Scientist: The target is a Phage-Barnase-EndoU-ColicinE5/D-RelE like nuclease 2 domain-containing protein from a Candidatus Bathyarchaeota archaeon, with this sequence: MEGCDEFTVSDNVVKHVFKRHRDWVNMIGLRSVEDVKTFMMDVLKRPDEVYRDNFNGNIRYFLRRISDDYWLCVITVGSEARTAYLINQKKYSRYRVARWL

The starting antibody Fv, numbered sequentially along each chain, is: VH: EVQLQESGPSLVKPSQTLSLTCSVTGDSVAFIQRSWIRKFPGNKLEYMGYIFNKKSKYYHPSLKSRISITRDTSKNQYYLQLNSVTTEDTATYYCARVGLIYWGQGTSVTVSS VL: DIVLTQSPATLSVTPGDSVSLSCRASQSVGTDLHWYQQKSHESPRLLIKYATTLASGIPSRFSGSGSGTDFTLSINSVETEDFGMYFCQQSKQKPLTFGGGTKLEIK

Here is the predicted structure of the unmutated complex.
């Protein structure tokens, strides 16, 4: 298949997510750095929703709905993942009107 | 491609346990909240409940005493058990992913003696 | 439970007509109200999310409006593939609930 985006999820980014965002990593049961990388790549490949930042078009937000209350948001600049974190429904609603295109 | 497919018996006798399987392909059961919904004759839809993980489940209050939702991540499947069924449990049963964007095809279950 | 009441129960129209379907909630759901289409022998298909946002791949002849307790799904110039059942669904609080549906049928 041609035309599919290719994304980079570096080991440093994955270690950052694993270390600094342990709340969602633990909540969904990911147990290793390798699990986190695999899940981030899956979200980038098959997101539920994708938005561009309304200020910087090189920034994209790839969303996977995890539960009724939470979305996982993987953030890229260009083709590189920079972080992933959990957003709740209140923040999701605010971002839809104020931050995303 | 994400696909969900229900399977199980189409006929169950009153007082028995209804057991249904949702087989998932294209994503993992393990990391995303998974739901069961049913549609009664007359087009009434009822959200039955969900499983997210071992510690996070939800059951509709009217079903709480007789419903169980479980999963087997190694088979990428999740399950509905509904105990002590009556004819009022006759419905089409759907599995669905959180947000209710992806639904299975539905499986028709009749409860009759 | 939040009760969603849809009206009319049945709407008979000729292709090309424009129609509006109503959904009323027993208490405010803000904008946490979604619309689904279900054709015979198919699973529900999301049309509108969060009262007004068209879901991916849905034709622009569909639109949604409302907030709080009164919501409307509008179809501009009904096409033959639009006949079927339409349900509203609220996600404001558990249990998630659906309206009783409106059947859109050919006159």
């Amino acid at each position: 298949m041609e035309g599919c985006d290719e994304f980079t999820v570096s080991d440093n980014v994955v270690k950052h997510v694993f270390k600094r965002h342990r709340d969602w990593v633990n909540m969904i049961g990911l147990r290793s750095v390798e699990d986190v990388k695999t899940f981030m790549m899956d979200v980038l490949k098959r997101p539920d929703e994708v938005y561009r930042d309304n200020f910087n078009g090189n920034i994209r937000y790839f969303l996977r709905r995890i539960s009724d209350d939470y979305w996982l948001c993987v953030i890229t600049v260009g083709s590189e993942a920079r972080t992933a974190y959990l957003i709740n429904q209140k923040k999701y609603s605010r971002y839809r009107v104020a931050r995303w295109l | 491609e994400v696909q969900l497919q229900e399977s199980g018996p189409s006929l169950v006798k009153p007082s028995q346990t209804l057991s249904l399987t949702c087989s998932v392909t294209g994503d993992s059961v393990a990391f995303i909240q998974r739901s069961w919904i049913r549609k009664f004759p007359g087009n009434k839809l009822e959200y039955m409940g969900y499983i997210f993980n071992k510690k996070s489940k939800y059951y509709h209050p009217s079903l709480k005493s007789r419903i169980s939702i479980t999963r087997d991540t190694s088979k990428n499947q999740y399950y509905l058990q509904l105990n002590s069924v009556t004819t009022e449990d006759t419905a089409t049963y759907y599995c669905a992913r959180v947000g209710l964007i992806y639904w299975g095809q539905g499986t028709s279950v009749t409860v009759s003696s | 439970d939040i009760v969603l009441t849809q009206s009319p129960a049945t709407l008979s129209v000729t292709p090309g007509d424009s129609v509006s379907l109503s959904c009323r909630a027993s208490q405010s759901v803000g904008t946490d109200l979604h619309w689904y289409q279900q054709k015979s022998h198919e699973s529900p298909r999301l049309l509108i999310k969060y009262a007004t946002t068209l879901a991916s791949g849905i034709p622009s002849r569909f639109s949604g409006s409302g907030s709080g307790t009164d919501f409307t799904l509008s179809i501009n110039s009904v096409e033959t593939e639009d006949f079927g059942m339409y349900f509203c669904q609220q996600s404001k609080q558990k249990p998630l609930t659906f309206g009783g549906g409106t059947k859109l049928e050919i006159k």

Colleague: All structures and binding changes here come from computer predictions, not laboratory measurements.

Scientist: The first trial pairs heavy F31Y with heavy V98Y. What happens?

Colleague: It scores far below the starting design, which remains our working design. Heavy Phe31 originally rests against the target's Ile28, Leu30 and Phe39, and heavy Val98 against its Arg65, Ser67 and Asp68. The larger tyrosines may crowd these sites, but the variant has no reliable placement to inspect.

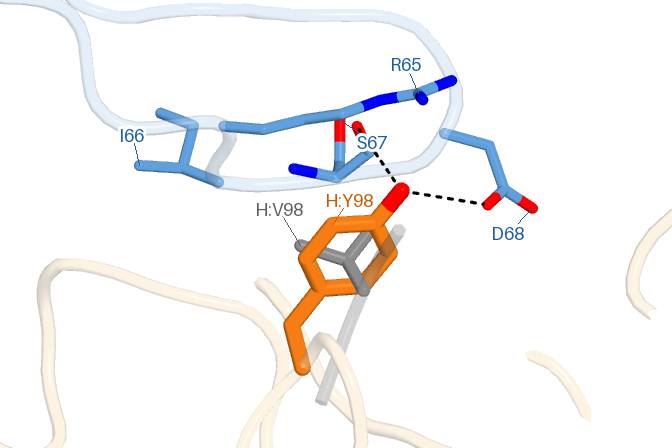
Heavy V98Y near target Arg65, Ile66, Ser67 and Asp68, with the old side chain gray, the new orange and the target blue. Throughout, dashed lines are the polar contacts of just the one model drawn; the text goes by what most predictions agree on, which may be fewer bonds.

Scientist: What about heavy F52W with light Y50F?

Colleague: The calculation sees essentially no change, so neither is kept. Heavy Trp52, in CDR-H2, retains the contacts with target Met27, Ile28 and Ile66 and adds Ser67. Light Tyr50 hydrogen-bonds to target Gln89 and touches Tyr92 and Arg96; phenylalanine, lacking the hydroxyl, lies against Trp71 and Tyr92 instead.

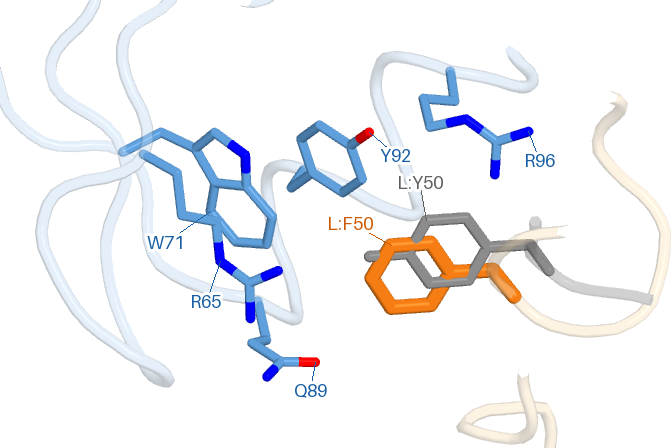
Light Y50F with target Arg65, Trp71, Gln89, Tyr92 and Arg96.

Scientist: And light Y50F alongside heavy L100Y?

Colleague: That pair outperforms the working design in silico, and both are carried forward. In CDR-H3, heavy Leu100 has no consistent partner, whereas tyrosine reaches target Asp68 with a hydrogen bond. Light Phe50 again meets the target's aromatic Trp71 and Tyr92. The new bond plausibly helps, though neither substitution is tested alone.

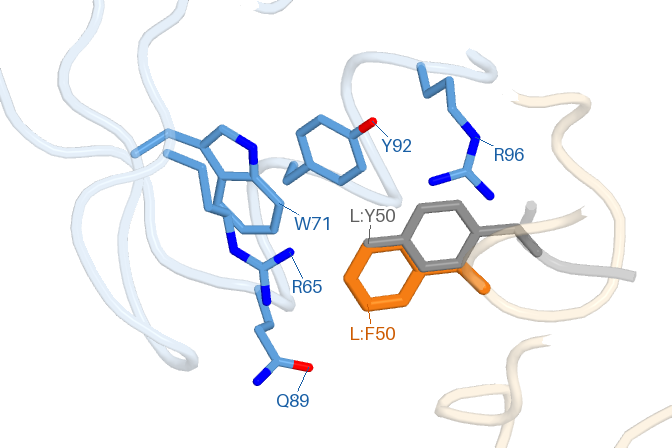
Light Y50F among target Arg65, Trp71, Gln89, Tyr92 and Arg96.

Scientist: How do heavy Q33H and light T52D fare?

Colleague: The predicted effect is strongly negative. Heavy Gln33, in CDR-H1, hydrogen-bonds to both the backbone and side chain of target Asp68. Histidine loses both bonds, while keeping the backbone pairing with target Ile66. Light position 52 gives up only a marginal touch on target Arg96, so I suspect the glutamine matters more.

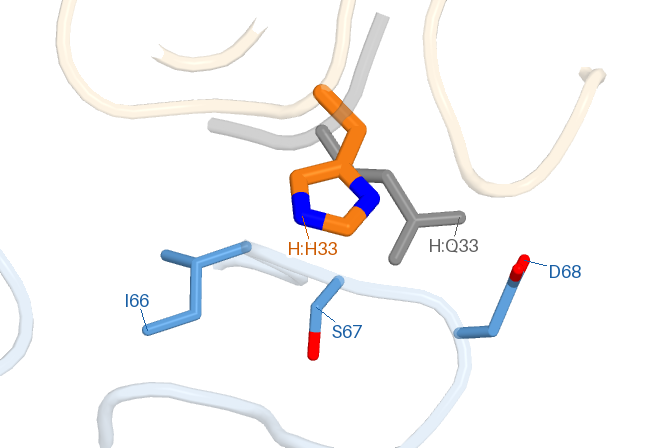
Heavy Q33H beside target Ile66, Ser67 and Asp68.

Scientist: Suppose we combine heavy I32L and heavy Q33R.

Colleague: They are heavily disfavored by the calculation. In the working design, both positions engage target Ile66, and heavy Gln33 also holds Asp68. Arginine might seem a natural partner for that aspartate, but it may be too long here. With no dependable pose, that remains a guess.

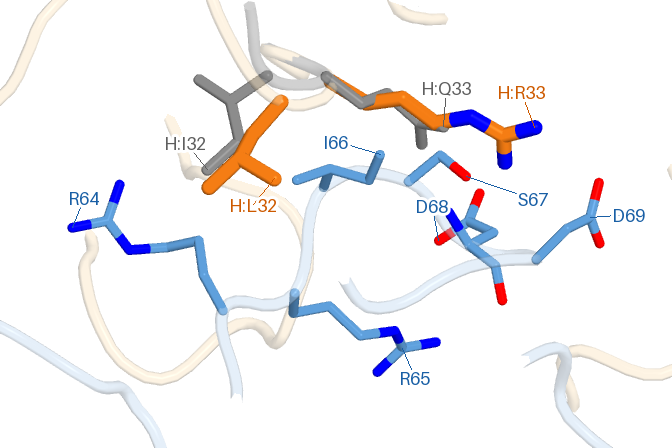
Heavy Q33R and I32L, laid onto the earlier design's pose, near target Arg64 through Asp69.

Scientist: What comes of heavy F31V plus heavy V98N?

Colleague: The variant greatly underperforms in silico. The smaller heavy Val31 touches target Ile28 and Phe39 but misses Leu30. Heavy Asn98 hydrogen-bonds to target Asp68, yet abandons valine's contacts along Arg65, Ile66 and Ser67, and heavy Tyr100 switches from target Asp68 to Glu49. The new bonds apparently cannot replace the lost packing.

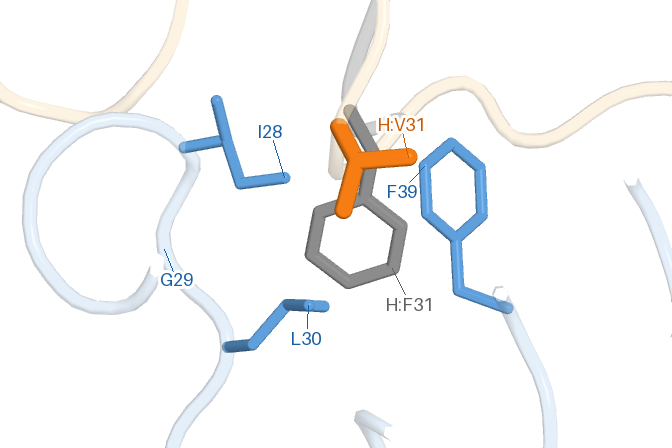
Heavy F31V with target Ile28, Gly29, Leu30 and Phe39.

Scientist: Next, heavy I32W with heavy G99W?

Colleague: This is computed to be very unfavorable. Heavy Ile32 sits against target Ile66, and heavy Gly99 just grazes target Arg65. Two tryptophans add considerable bulk near that strand and might not fit, but the model cannot settle on a complex that would show this.

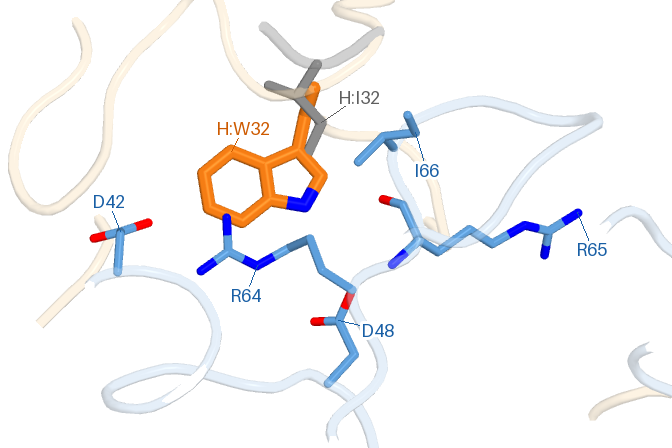
Heavy I32W near target Asp42, Asp48, Arg64, Arg65 and Ile66.

Scientist: How about heavy F31L and heavy N53I?

Colleague: They score below the working design. Of phenylalanine's three hydrophobic partners, heavy Leu31 keeps only target Phe39. Heavy Ile53 gains contact with target Met27 and Ile28, where asparagine only brushes Met27, but heavy Phe52 loses Ile28. Coverage of this patch seems to be rearranged at a net cost.

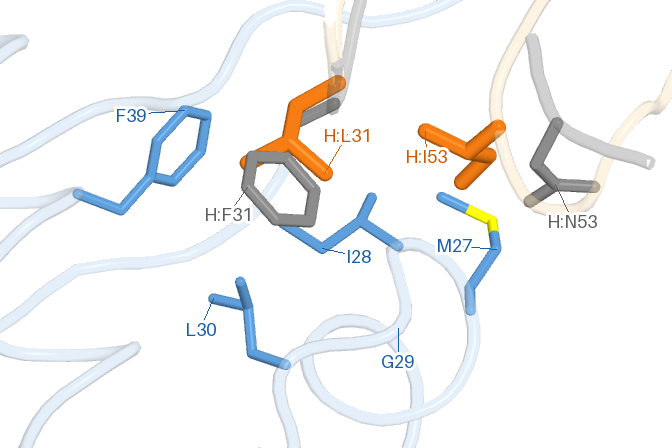
Heavy F31L and N53I beside target Met27, Ile28, Gly29, Leu30 and Phe39.

Scientist: What do heavy Q33E and heavy R34W do?

Colleague: Their predicted effect is negative. Heavy Glu33 preserves the bonds to the target backbone, but loses the one to the side chain of Asp68 and puts a negative charge beside it. Repulsion is a reasonable explanation. Heavy position 34 has no stable target contact either way, though tryptophan could act indirectly.

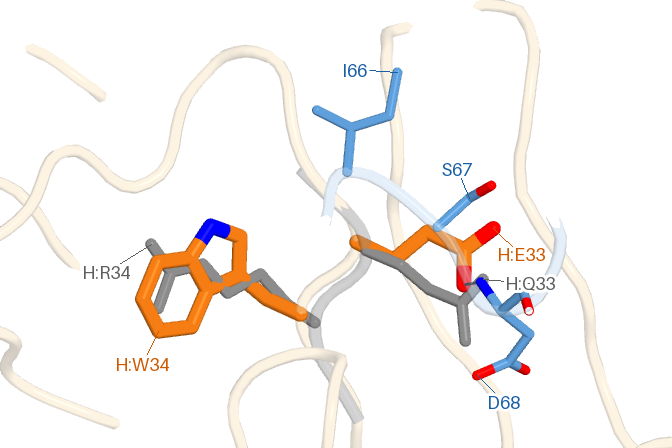
Heavy Q33E and R34W with target Ile66, Ser67 and Asp68.

Scientist: Now take heavy I32Y, light T53I and light L96K together.

Colleague: The calculation favors them, and all three enter the working design. Heavy Tyr32 keeps isoleucine's contact with target Ile66, extends to Phe39 and Arg64, and hydrogen-bonds to that arginine. In CDR-L3, light Lys96 forms a salt bridge with target Asp68, which leucine scarcely reaches. Light Ile53 loses threonine's hydrogen bond to target Arg96 but still leans on it. The gain belongs to the set.

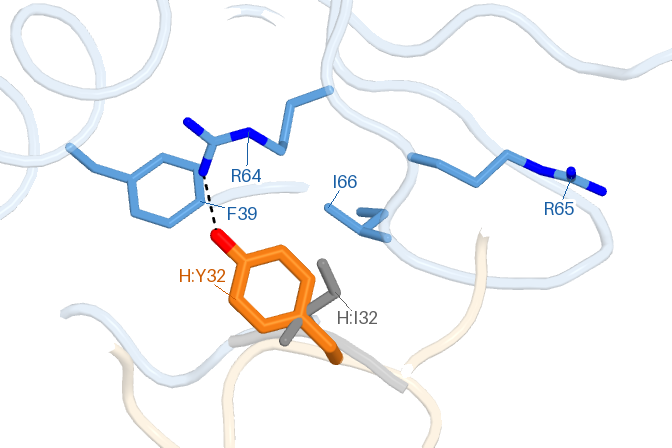
Heavy I32Y among target Phe39, Arg64, Arg65 and Ile66.

Scientist: What if heavy Y32I and light F50Y restore those two original residues?

Colleague: The result scores below the working design. Heavy Ile32 retreats to target Ile66 alone, giving up Phe39 and Arg64. Light Tyr50 actually adds a hydrogen bond to target Arg65 and contact with Gln89, while retaining Trp71 and Tyr92. That points toward the missing heavy tyrosine, without proving it.

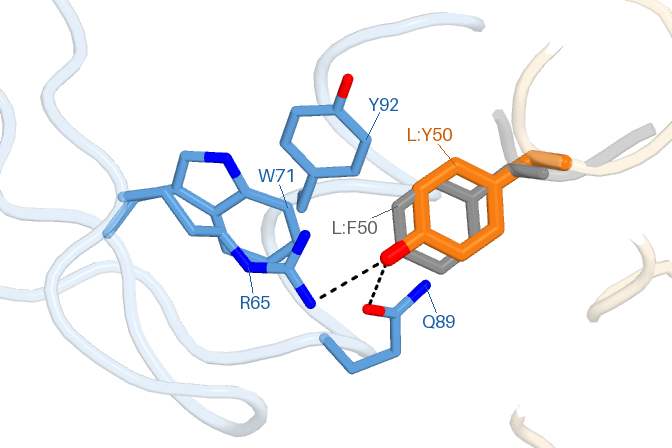
Light F50Y with target Arg65, Trp71, Gln89 and Tyr92.

Scientist: And heavy F31H with heavy G99S?

Colleague: This pair is computed to be favorable, so both are kept. Heavy His31 covers target Ile28, Leu30 and Phe39 just as phenylalanine does, suggesting that a flat ring suits the patch even when polar. Heavy Ser99 makes fuller contact with target Arg65 than glycine. However, heavy Arg97 loses its salt bridge to target Asp48, so the contacts only partly explain the gain.

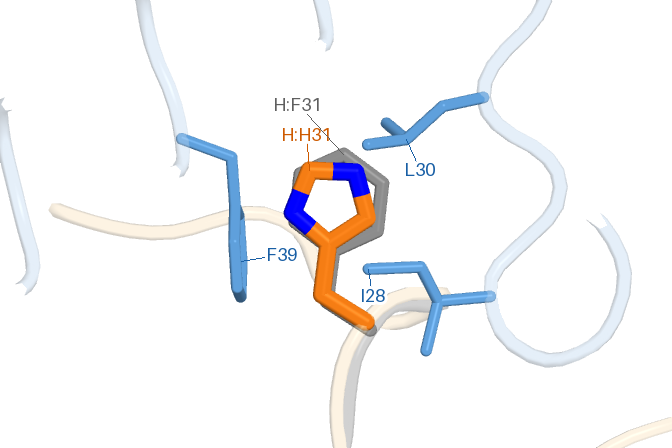
Heavy F31H against target Ile28, Leu30 and Phe39.

Scientist: Where do heavy Y32E, light K49N and light K96R leave us?

Colleague: Far below the working design in the scoring. Heavy Glu32 forms a salt bridge with target Arg64 but loses Phe39. At light framework position 49, asparagine gives up lysine's salt bridge to target Glu49. Light Arg96 maintains the bridge to target Asp68, making the other two substitutions likelier causes.

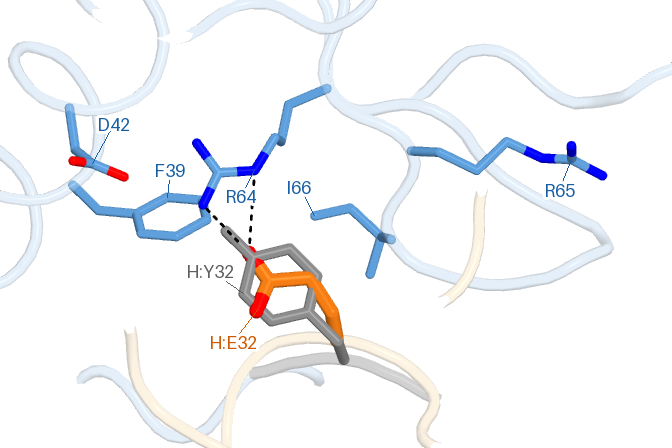
Heavy Y32E near target Phe39, Asp42, Arg64, Arg65 and Ile66.

Scientist: Consider heavy H31V, Y32Q and S99D.

Colleague: The calculation strongly disfavors that combination. Heavy Val31 again misses target Leu30. Heavy Gln32 hydrogen-bonds to target Arg64 and the backbone of Arg65, but lacks the ring's contact with Phe39. Heavy Asp99 still touches target Arg65 while bringing a like charge near Asp48. Thinner packing and repulsion could both contribute.

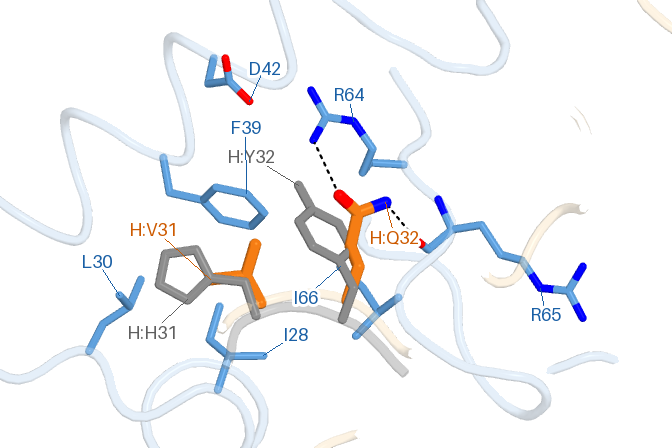
Heavy Y32Q and H31V with target Ile28, Leu30, Phe39, Asp42, Arg64, Arg65 and Ile66.

Scientist: What is the result for heavy Y32G with heavy F52W?

Colleague: It underperforms by a wide margin in silico. Without a side chain, heavy Gly32 loses target Phe39 and Arg64 and hardly reaches Ile66. Heavy Trp52 loses target Ile28. Heavy His31 also slips off target Ile28 and Leu30, and heavy Gln33 drops a bond to target Asp68, so the tyrosine may brace its neighbors.

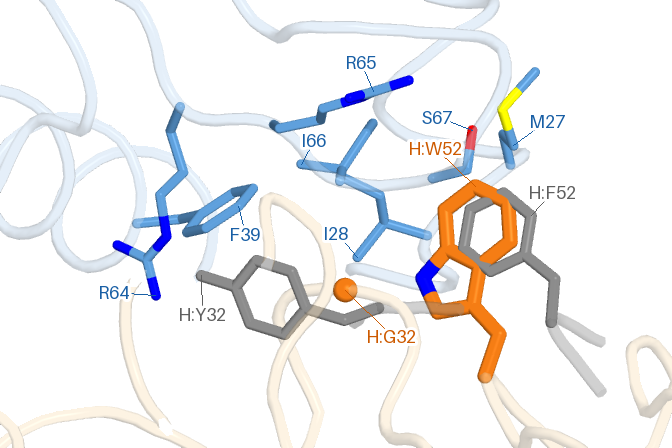
Heavy F52W and Y32G near target Met27, Ile28, Phe39 and Arg64 through Ser67.

Scientist: How does heavy Y32V with heavy R97P compare?

Colleague: It is computed to be unfavorable. Heavy Val32 touches only target Ile66, and heavy His31 again loses target Ile28 and Leu30. Heavy Pro97 removes a positive charge near target Arg64, but makes no lasting contact and may reshape CDR-H3. Any electrostatic relief appears insufficient.

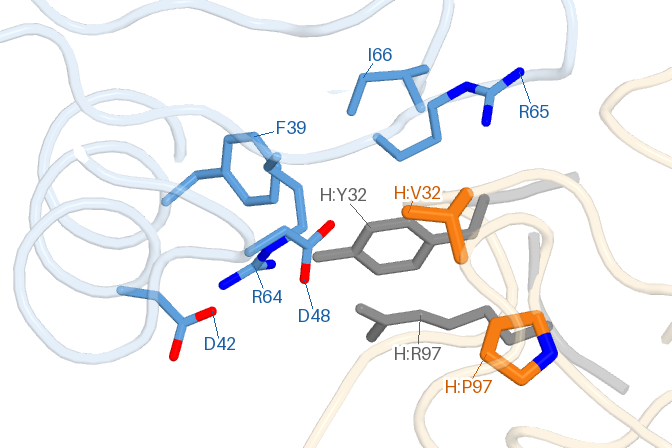
Heavy Y32V and R97P with target Phe39, Asp42, Asp48, Arg64, Arg65 and Ile66.

Scientist: And heavy Y100L paired with light T52Y?

Colleague: They score about level with the working design, which stays unchanged. Heavy Leu100 forfeits the hydrogen bond to target Asp68, while light Tyr52 goes from no regular contact to skimming target Arg96. Perhaps that bond is dispensable now that light Lys96 also engages the aspartate, though the substitutions could offset each other.

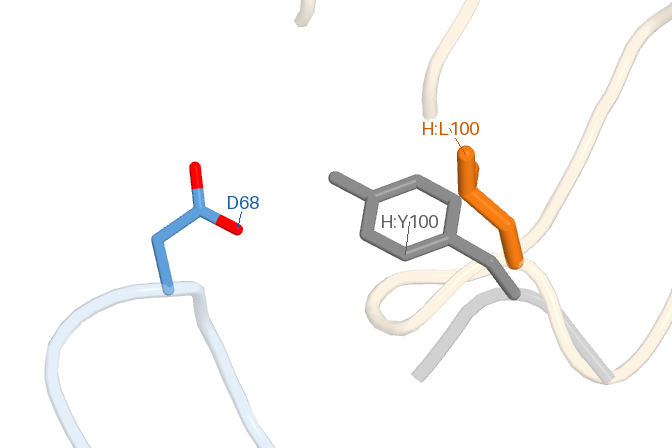
Heavy Y100L beside target Asp68.

Scientist: What about heavy N53P with light D32I?

Colleague: The predicted effect is sharply negative. In the working design, heavy Asn53 hydrogen-bonds to the backbone of target Met27, and light Asp32 only borders target Gln89. Proline cannot donate that bond and may distort CDR-H2, but no trustworthy pose emerges to test the idea.

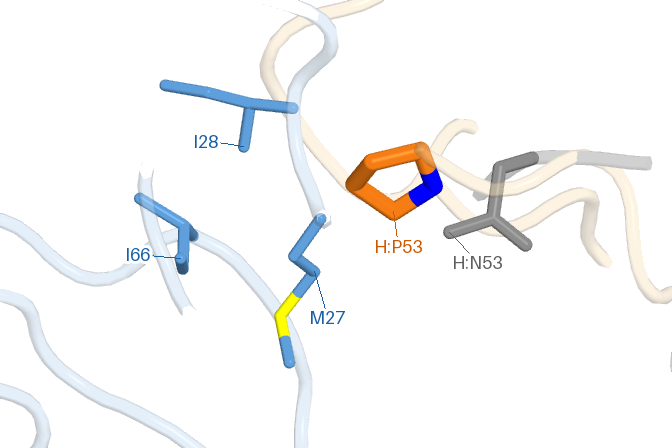
Heavy N53P, laid onto the earlier design's pose, near target Met27, Ile28 and Ile66.

Scientist: Which design comes out best overall?

Colleague: The one carrying heavy F31H, I32Y, G99S and L100Y with light Y50F, T53I and L96K. It scores far above the start, with a confidently predicted interface. Its sequence is: VH: EVQLQESGPSLVKPSQTLSLTCSVTGDSVAHYQRSWIRKFPGNKLEYMGYIFNKKSKYYHPSLKSRISITRDTSKNQYYLQLNSVTTEDTATYYCARVSYIYWGQGTSVTVSS VL: DIVLTQSPATLSVTPGDSVSLSCRASQSVGTDLHWYQQKSHESPRLLIKFATILASGIPSRFSGSGSGTDFTLSINSVETEDFGMYFCQQSKQKPKTFGGGTKLEIK

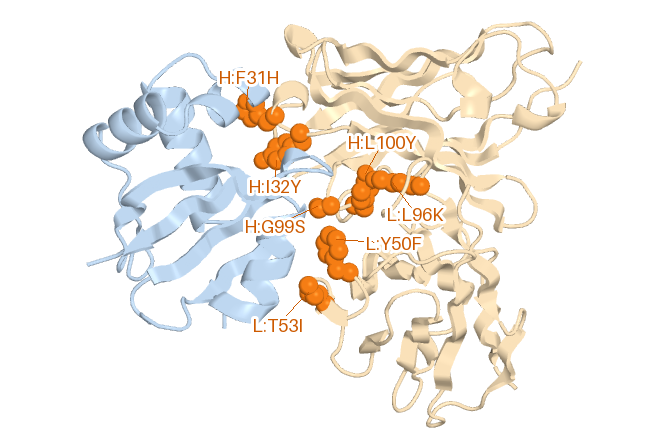
The whole final complex, with the target pale blue, the binder pale orange and side chains that differ from the start as orange spheres.

Scientist: So what does this target want from a binder?

Colleague: The predictions favor a close fit along target Arg64 through Asp68 and over the neighboring hydrophobic patch. CDR-H1 carries much of it: histidine or phenylalanine at heavy 31 covers target Ile28, Leu30 and Phe39, tyrosine at heavy 32 spans Phe39, Arg64 and Ile66, and neutral glutamine at heavy 33 bonds to Ile66 and Asp68. Heavy Phe52 and Asn53 meet the target around Met27, while compact heavy Val98 and Ser99 line the strand.

On the light chain, the favored design places lysines at 49 and 96 opposite target Glu49 and Asp68, and an aromatic ring at 50 against target Trp71 and Tyr92. Heavy Tyr100 appears more negotiable.

The calculations discourage aliphatic residues at heavy 31, replacing heavy Tyr32 or Gln33, negative charge near target Asp48 or Asp68, much bulkier residues at heavy 98 or 99, and proline at heavy 53 or 97. Because every trial combines substitutions, these individual preferences remain inferences.